# Binder design against a YfaZ family protein

The target is a YfaZ family protein from Desulfurivibrio.

Target sequence: MKKLVTAALVALTMTGAQQAQAASFDLNLNDYSVQAKLAGPVANDAQLHLRFLYNDKRSLTMSSADLEFQAMIEEAPGFGIGLGVGVLGGRKKSSKANQDMLGVPVGLRFYFQPAGAENLEFQGKVFYTPKLLSFADLDRMLERRARIGYAISPTVQIYIEYQHIRANFDDLNNRTIDNNIRVGFKARF

Starting binder sequence: QKISLLEFVDNLFLMLYFVLKIGEAFDGGKKKGEFEKAKKELVEEYEKVRKPLEEWRREREAREAAA

Co-folded model of the target and the binder:
Amino acid sequence: MKKLVTAALVALTMTGAQQAQAASFDLNLNDYSVQAKLAGPVANDAQLHLRFLYNDKRSLTMSSADLEFQAMIEEAPGFGIGLGVGVLGGRKKSSKANQDMLGVPVGLRFYFQPAGAENLEFQGKVFYTPKLLSFADLDRMLERRARIGYAISPTVQIYIEYQHIRANFDDLNNRTIDNNIRVGFKARF
Amino acid sequence: QKISLLEFVDNLFLMLYFVLKIGEAFDGGKKKGEFEKAKKELVEEYEKVRKPLEEWRREREAREAAA
């Protein structure tokens, strides 16, 4: 256990020293759900995102890891986009059965900082796990997220975030497994 | 850092192709035909998307050369 954590921290530190982007920690929540994320550079223009989501109201526990390849688009100043691929795993409990999820999501992240409003940042995320890349009890999954953040210091941003996750399971019809507004912060280090 | 829209589209389709290969490895052969169909369709969609972007880039380059 300690060796894996130590190796991950050393690797993150070594790769982060050569990047313009810093590592970061996110925590967001509402009255029934908490989500934590650790993100950091692993190469030029690439970030690794590790996320843990718990929703008590929906009896959902989910973890994911994704690689994001970031770029600014020359034709759209102030706009950044990230291509993502990852793995997800989790469990949703219900009165009939537990649903295990395993999949390979793909998707996009969007970033926008308006000129003249440098403390504001808008973010979006759309990740989709098609049936072909869904395993265990999962048939497919769509994750959508929108965030408005405000920097309160050079290293800390507070934000409001909408997150919607819809999953289809092999034995059950489509279920919304996370759908809420949450507040949180992001710290860079 | 900065890339053109054409480069972004090229990278997107390359990533999607490699994701299908990874999913195929996880699958272990159960959905072999579906993965082959998906790879074929991905290549076909790429060709449909790339052609208009190449034309747009050529037109932009022609305008810049004339200036």

Every structure and change in binding described here is computed, and none is measured.

1. What does Met15Val in the binder's first helix do to target engagement? Probably little, so the starting binder remains the working design. Methionine lies against target strand residues Leu83, Gly84 and Val85, while valine keeps Val85 and picks up Phe69. The new hydrophobic contact may offset those lost.

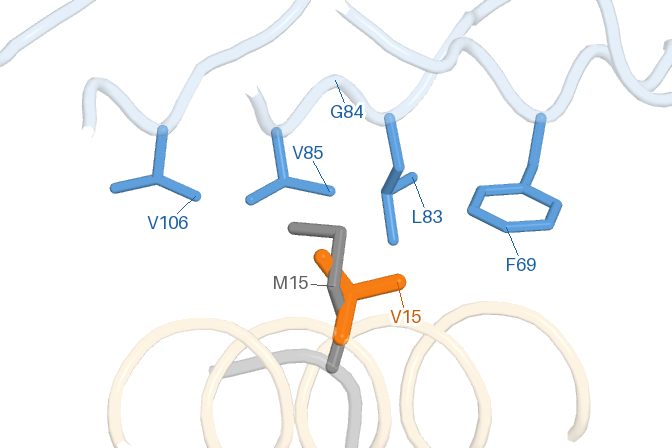
Met15Val near target Phe69, Leu83, Gly84 and Val85, with the old side chain gray, the new one orange and target residues blue. In every panel, a dashed line is a polar contact in that particular model; the discussion ignores those that don't recur across predictions.

2. Are Lys2Asn and Ile3Leu, in the binder's opening loop, favourable for binding? They are predicted to be neutral and are not kept. Position 2 still touches target Glu74. Position 3 still rests on target Ala71 and hydrogen-bonds to Met72 and Glu74, backbone to backbone, a pairing that needs no particular side chain.

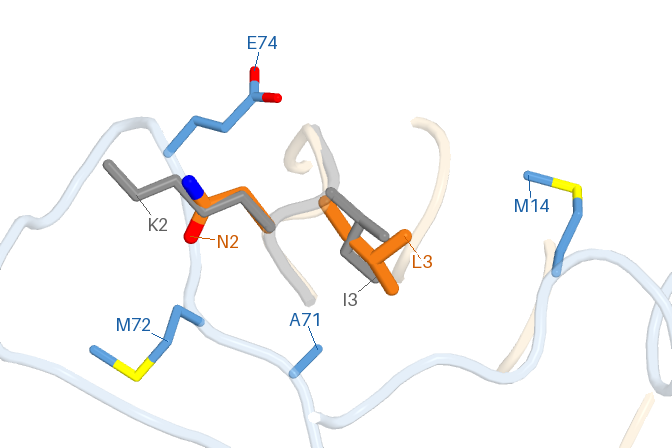
Lys2Asn and Ile3Leu near target Ala71, Met72 and Glu74, with the old binder laid onto the new pose.

3. Does the Trp56His variant hold the target more tightly? Its predicted grip stays similar, and the swap is dropped. Tryptophan, in the second helix, leans on target loop residue Glu75, whereas the smaller histidine finds no lasting partner. That contact seems dispensable.

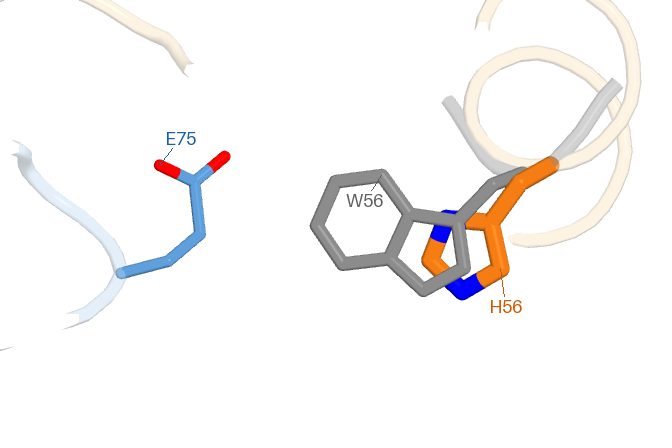
Trp56His beside target Glu75.

4. What happens to binding with Gln1Ala? Predicted binding stays put, and Gln1 is retained. The binder's first residue keeps its backbone hydrogen bond with target Met72 and adds one from its backbone to Asp45. The glutamine side chain appears to contribute little.

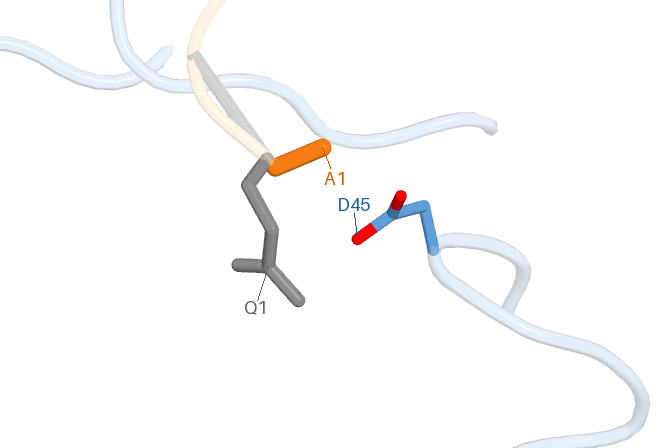
Gln1Ala beside target Asp45.

5. How do Gln1Trp and Trp56Tyr together affect engagement? It probably weakens, and both are discarded. The original residues meet target Met72 and Glu75 respectively, but the variant cannot be placed reliably. Since position 56 tolerates histidine, bulk at position 1 is a suspect, though neither swap is tested alone.

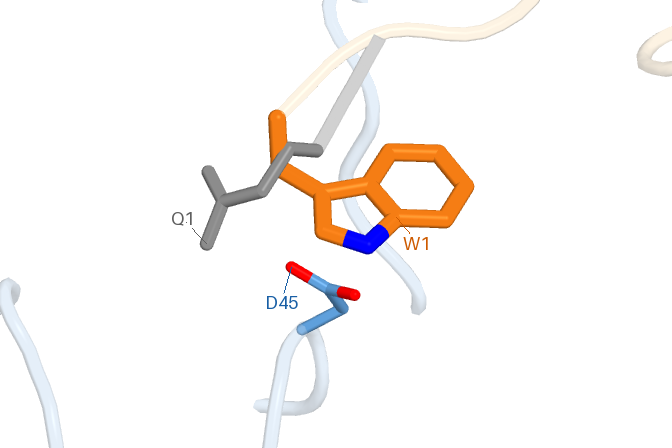
Gln1Trp near target Asp45, with the variant laid onto the earlier pose.

6. Would Gln1Val with Phe35Lys be a favourable change? No, it is predicted to be unfavourable and is left behind. Phe35, in the second helix, covers target loop residues Leu132 and Leu133, and a charged lysine would plausibly suit those leucines poorly. With no dependable pose, however, the valine cannot be cleared of blame.

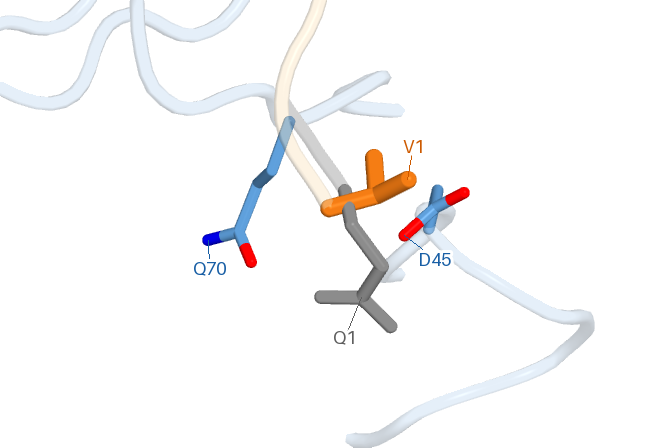
Gln1Val near target Asp45 and Gln70, with the variant laid onto the earlier pose.

7. Do Lys2Leu and Trp56Lys tighten the hold? The modelled grip stays similar, so neither is adopted. Leucine extends position 2's contact from target Glu74 to Met72 and Ile73, and binder Ile3 also reaches Ile73. Lys56 loses touch with target Glu75 despite their opposite charges. The changes may cancel, or each may matter little.

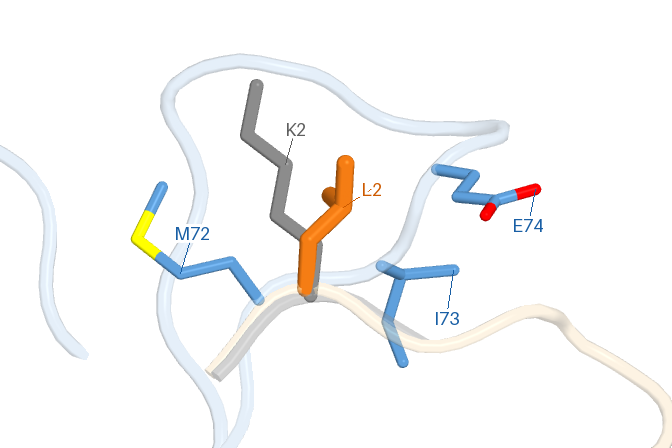
Lys2Leu beside target Met72, Ile73 and Glu74.

8. What happens to binding when Lys2Gln joins Leu20Ile? It is expected to stay level, and the working design stands. Gln2 touches target Met72 as well as Glu74, while first-helix position 20 gives up a glancing contact with Leu132. Binder Lys31 loses its hydrogen bond to the backbone of target Ser134, and binder Phe35 leaves Leu133, at no evident net cost.

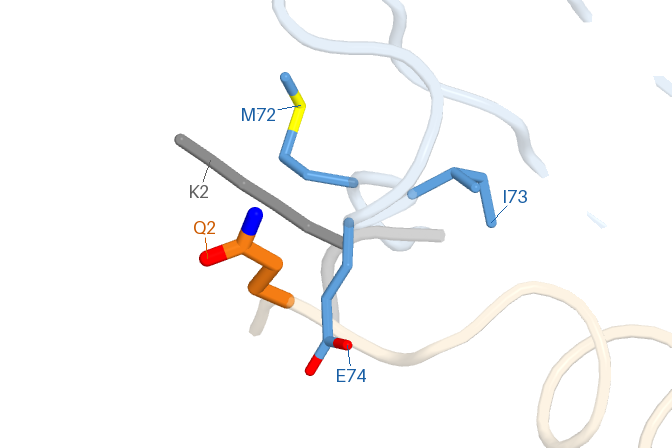
Lys2Gln beside target Met72, Ile73 and Glu74.

9. What follows for engagement from Glu36Lys and Trp56Phe? Probably no change, and neither is kept. Second-helix position 36 has no steady target partner with either charge. Phe56 loses tryptophan's contact with target Glu75, again suggesting that the contact is optional.

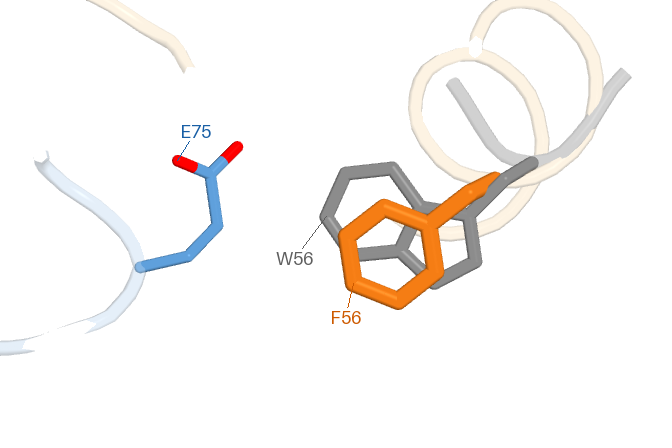
Trp56Phe beside target Glu75.

10. Is the combination of Phe8Lys, Leu16Tyr, Phe35Ile and Ala38Val favourable? The prediction is unfavourable, and the set is dropped. In the first helix, Phe8 sits against target Ile73, Ile81 and Leu83, and Leu16 against Val106. Phe35 and, marginally, Ala38 meet target Leu132. Placing lysine's charge on a hydrophobic patch could be costly, but the pose is uncertain and no swap is isolated.

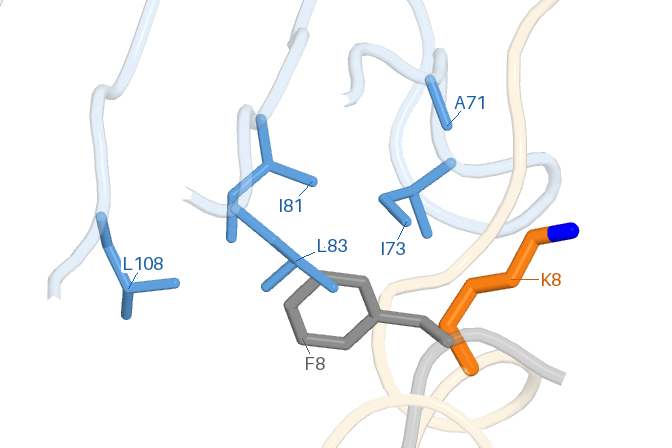
Phe8Lys near target Ile73, Ile81, Leu83 and Leu108, with the variant laid onto the earlier pose.

11. Does Gln1Asn give a firmer grip? The computed grip is about the same, so glutamine stays. The backbone pairing with target Met72 survives, as it does with alanine. Binder Lys31 again lets go of target Ser134 without apparent penalty.

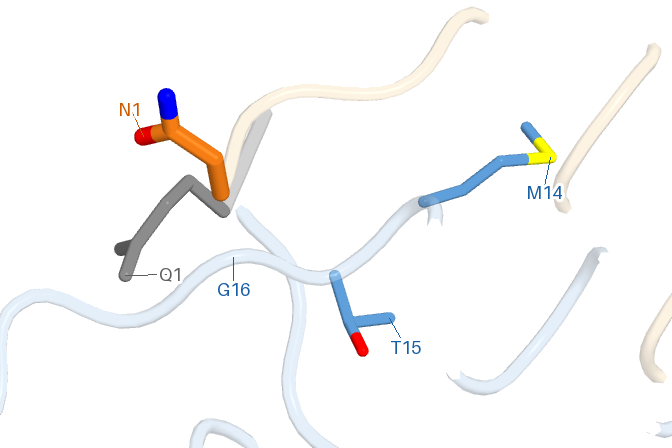
Gln1Asn near target Met14, Thr15 and Gly16, with the old binder laid onto the new pose.

12. Suppose Arg60Phe is made late in the second helix: what happens to binding? Predicted binding increases greatly, and this becomes the working design. Arginine's salt bridge with target Glu75 gives way to a ring resting on that residue. Binder Arg57 now forms a salt bridge with target Glu74, Phe8 reaches target Leu108, and Glu34 meets target Leu132. Meanwhile, binder Phe26 leaves target Val104 and Phe135, and Lys31 releases Ser134. An exposed salt bridge often yields little because water competes for both charges, and the gain may come from the binder settling differently as well as from the ring itself.

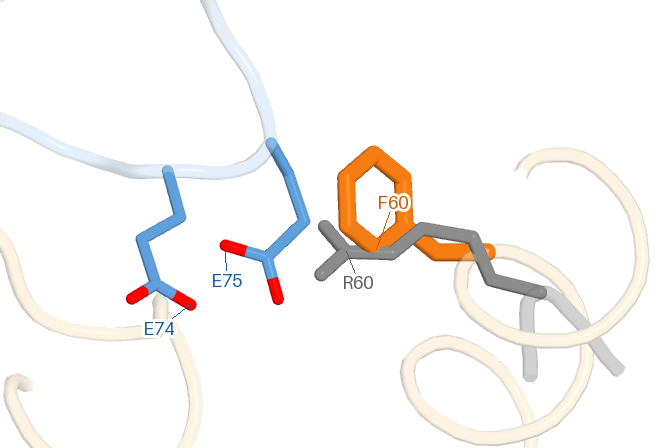
Arg60Phe beside target Glu74 and Glu75, with the old binder laid onto the new pose.

13. How does engagement respond to Ile3Arg, Ser4Asp, Val19Leu and Phe35Leu? It probably becomes far weaker, and none is kept. Ile3 rests on target Ala71, Ser4 grazes Glu74 and Glu75, Val19 fits against Val85, Val106 and Leu133, and Phe35 touches Leu132. Aspartate might repel the glutamates, and a longer side chain might crowd position 19. Without a trustworthy pose or separate tests, these remain guesses.

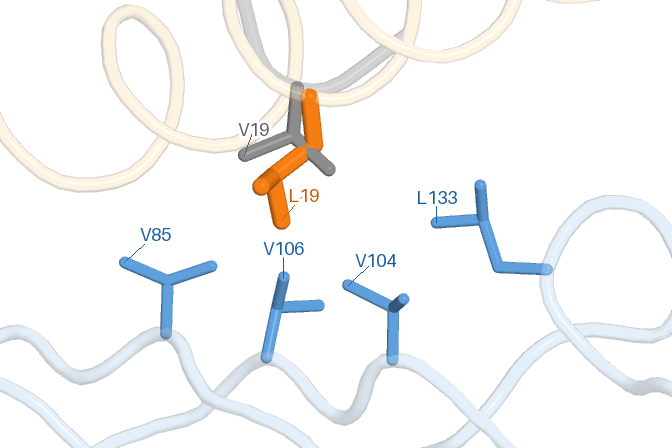
Val19Leu near target Val85, Val104, Val106 and Leu133, with the variant laid onto the earlier pose.

14. Are Phe8Ile and Phe26Ala favourable together? Yes, they are predicted to be, and both enter the working design. Ile8 keeps target Ile73 and Ile81 but gives up Leu83 and Leu108. Position 26, in the first helix, has no steady target contact before or after. Binder Leu5 gains contact with target Glu75, while binder Glu7 comes close to the like-charged Glu74. These contacts do not readily explain the gain, and neither swap can claim it alone.

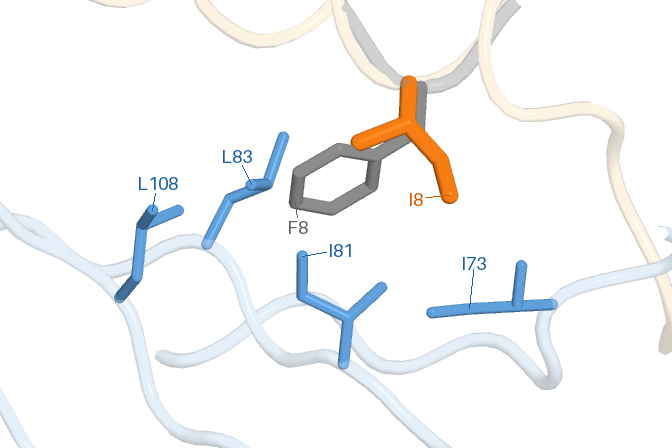
Phe8Ile beside target Ile73, Ile81, Leu83 and Leu108.

15. Does the Met15Gly variant hold on more tightly? No, its predicted grip loosens sharply, so methionine stays. Glycine loses the contacts with target Leu83, Gly84 and Val85, and binder Leu12 also comes off Leu83. Since valine is tolerated in step 1, the position seems to need a hydrophobic side chain, though not necessarily a long one. Glycine may also destabilize the helix.

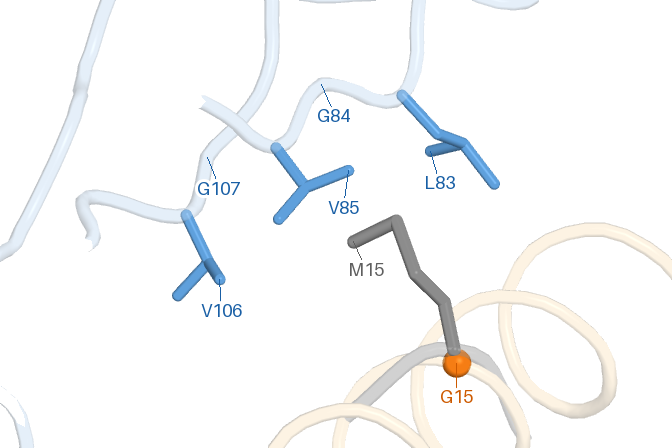
Met15Gly beside target Leu83, Gly84, Val85 and Val106.

16. What happens to binding with Phe60Asn? Predicted binding decreases, and phenylalanine is retained. Asparagine makes no lasting contact with target Glu75, and binder Arg57 loses its salt bridges with Glu74 and Glu75. Together with step 12, this suggests that the ring helps seat this end of the helix in a way that neither arginine nor asparagine does.

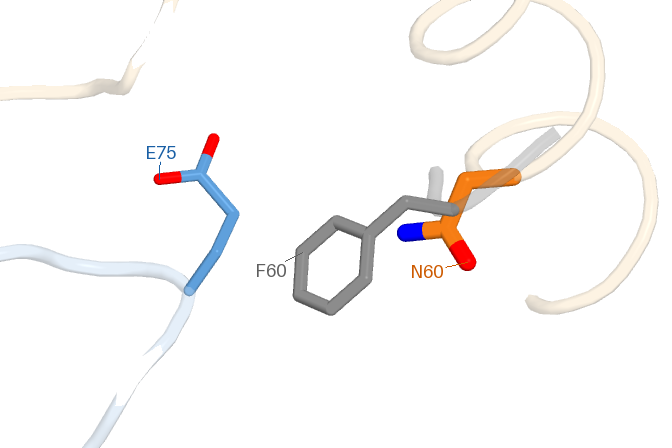
Phe60Asn beside target Glu75.

17. What do Leu12Phe, Gly23Ala, Val43Thr and Glu47Lys do to engagement? They probably strengthen it, and all are carried forward. Phe12, in the first helix, keeps leucine's contact with target Leu83 and extends to Gly107 and Leu108. Ala23, like glycine, only brushes target Leu133, and second-helix positions 43 and 47 have no steady target partners. Binder Phe60 gains target Glu74, Glu7 moves away from that charge, and Leu5 stops resting on target Ile73 and Glu75. Broader hydrophobic coverage and a steadier helix from alanine are plausible causes, but this step cannot separate them.

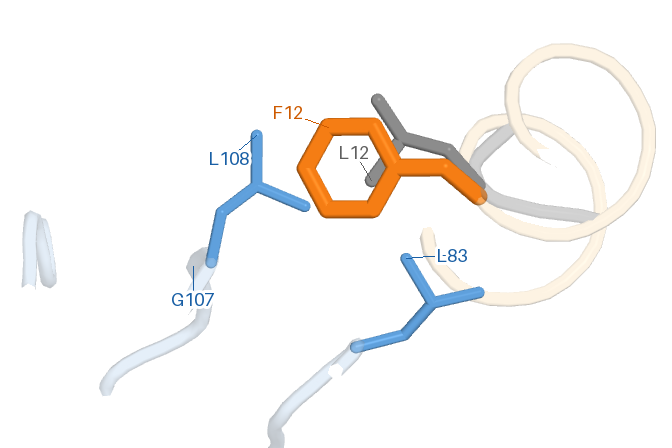
Leu12Phe beside target Leu83, Gly107 and Leu108.

The best design overall combines Arg60Phe, Phe8Ile, Phe26Ala, Leu12Phe, Gly23Ala, Val43Thr and Glu47Lys. It is predicted to bind far better than the starting binder, with a confidently modelled interface.

Final binder sequence: QKISLLEIVDNFFLMLYFVLKIAEAADGGKKKGEFEKAKKELTEEYKKVRKPLEEWRREFEAREAAA

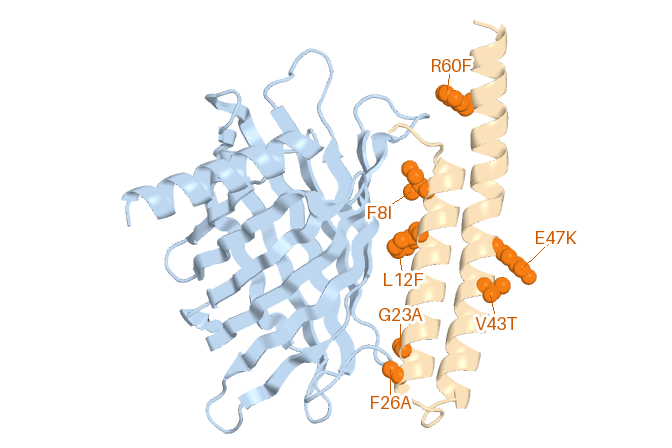
The final complex, with the target pale blue, the binder pale orange and side chains that differ from the start as orange spheres.

For this target, the predictions favour a hydrophobic helix face laid across the strands. Binder Ile8 meets target Ile73 and Ile81, Phe12 covers Leu83, Gly107 and Leu108, Met15 spans Leu83 to Val85, and Leu16 and Val19 share Val106. Beside the strands, binder Val19 reaches target Leu133, while Glu34 and Phe35 touch Leu132.

At the target's Glu74 and Glu75, the predictions favour phenylalanine at binder position 60, with nearby Arg57 supplying the salt bridges. The binder's opening loop attaches mainly through its backbone to target Met72, Glu74 and Glu75. Position 1 accepts alanine or asparagine, and positions 2 and 56 tolerate varied side chains.

The clearest things to avoid are glycine at position 15 and a return to a polar residue such as arginine or asparagine at 60. Lysine at 8 or 35, tryptophan or valine at 1, aspartate at 4 and larger residues at 16 or 19 also warrant caution, although each appears only alongside other swaps in variants predicted to bind less well.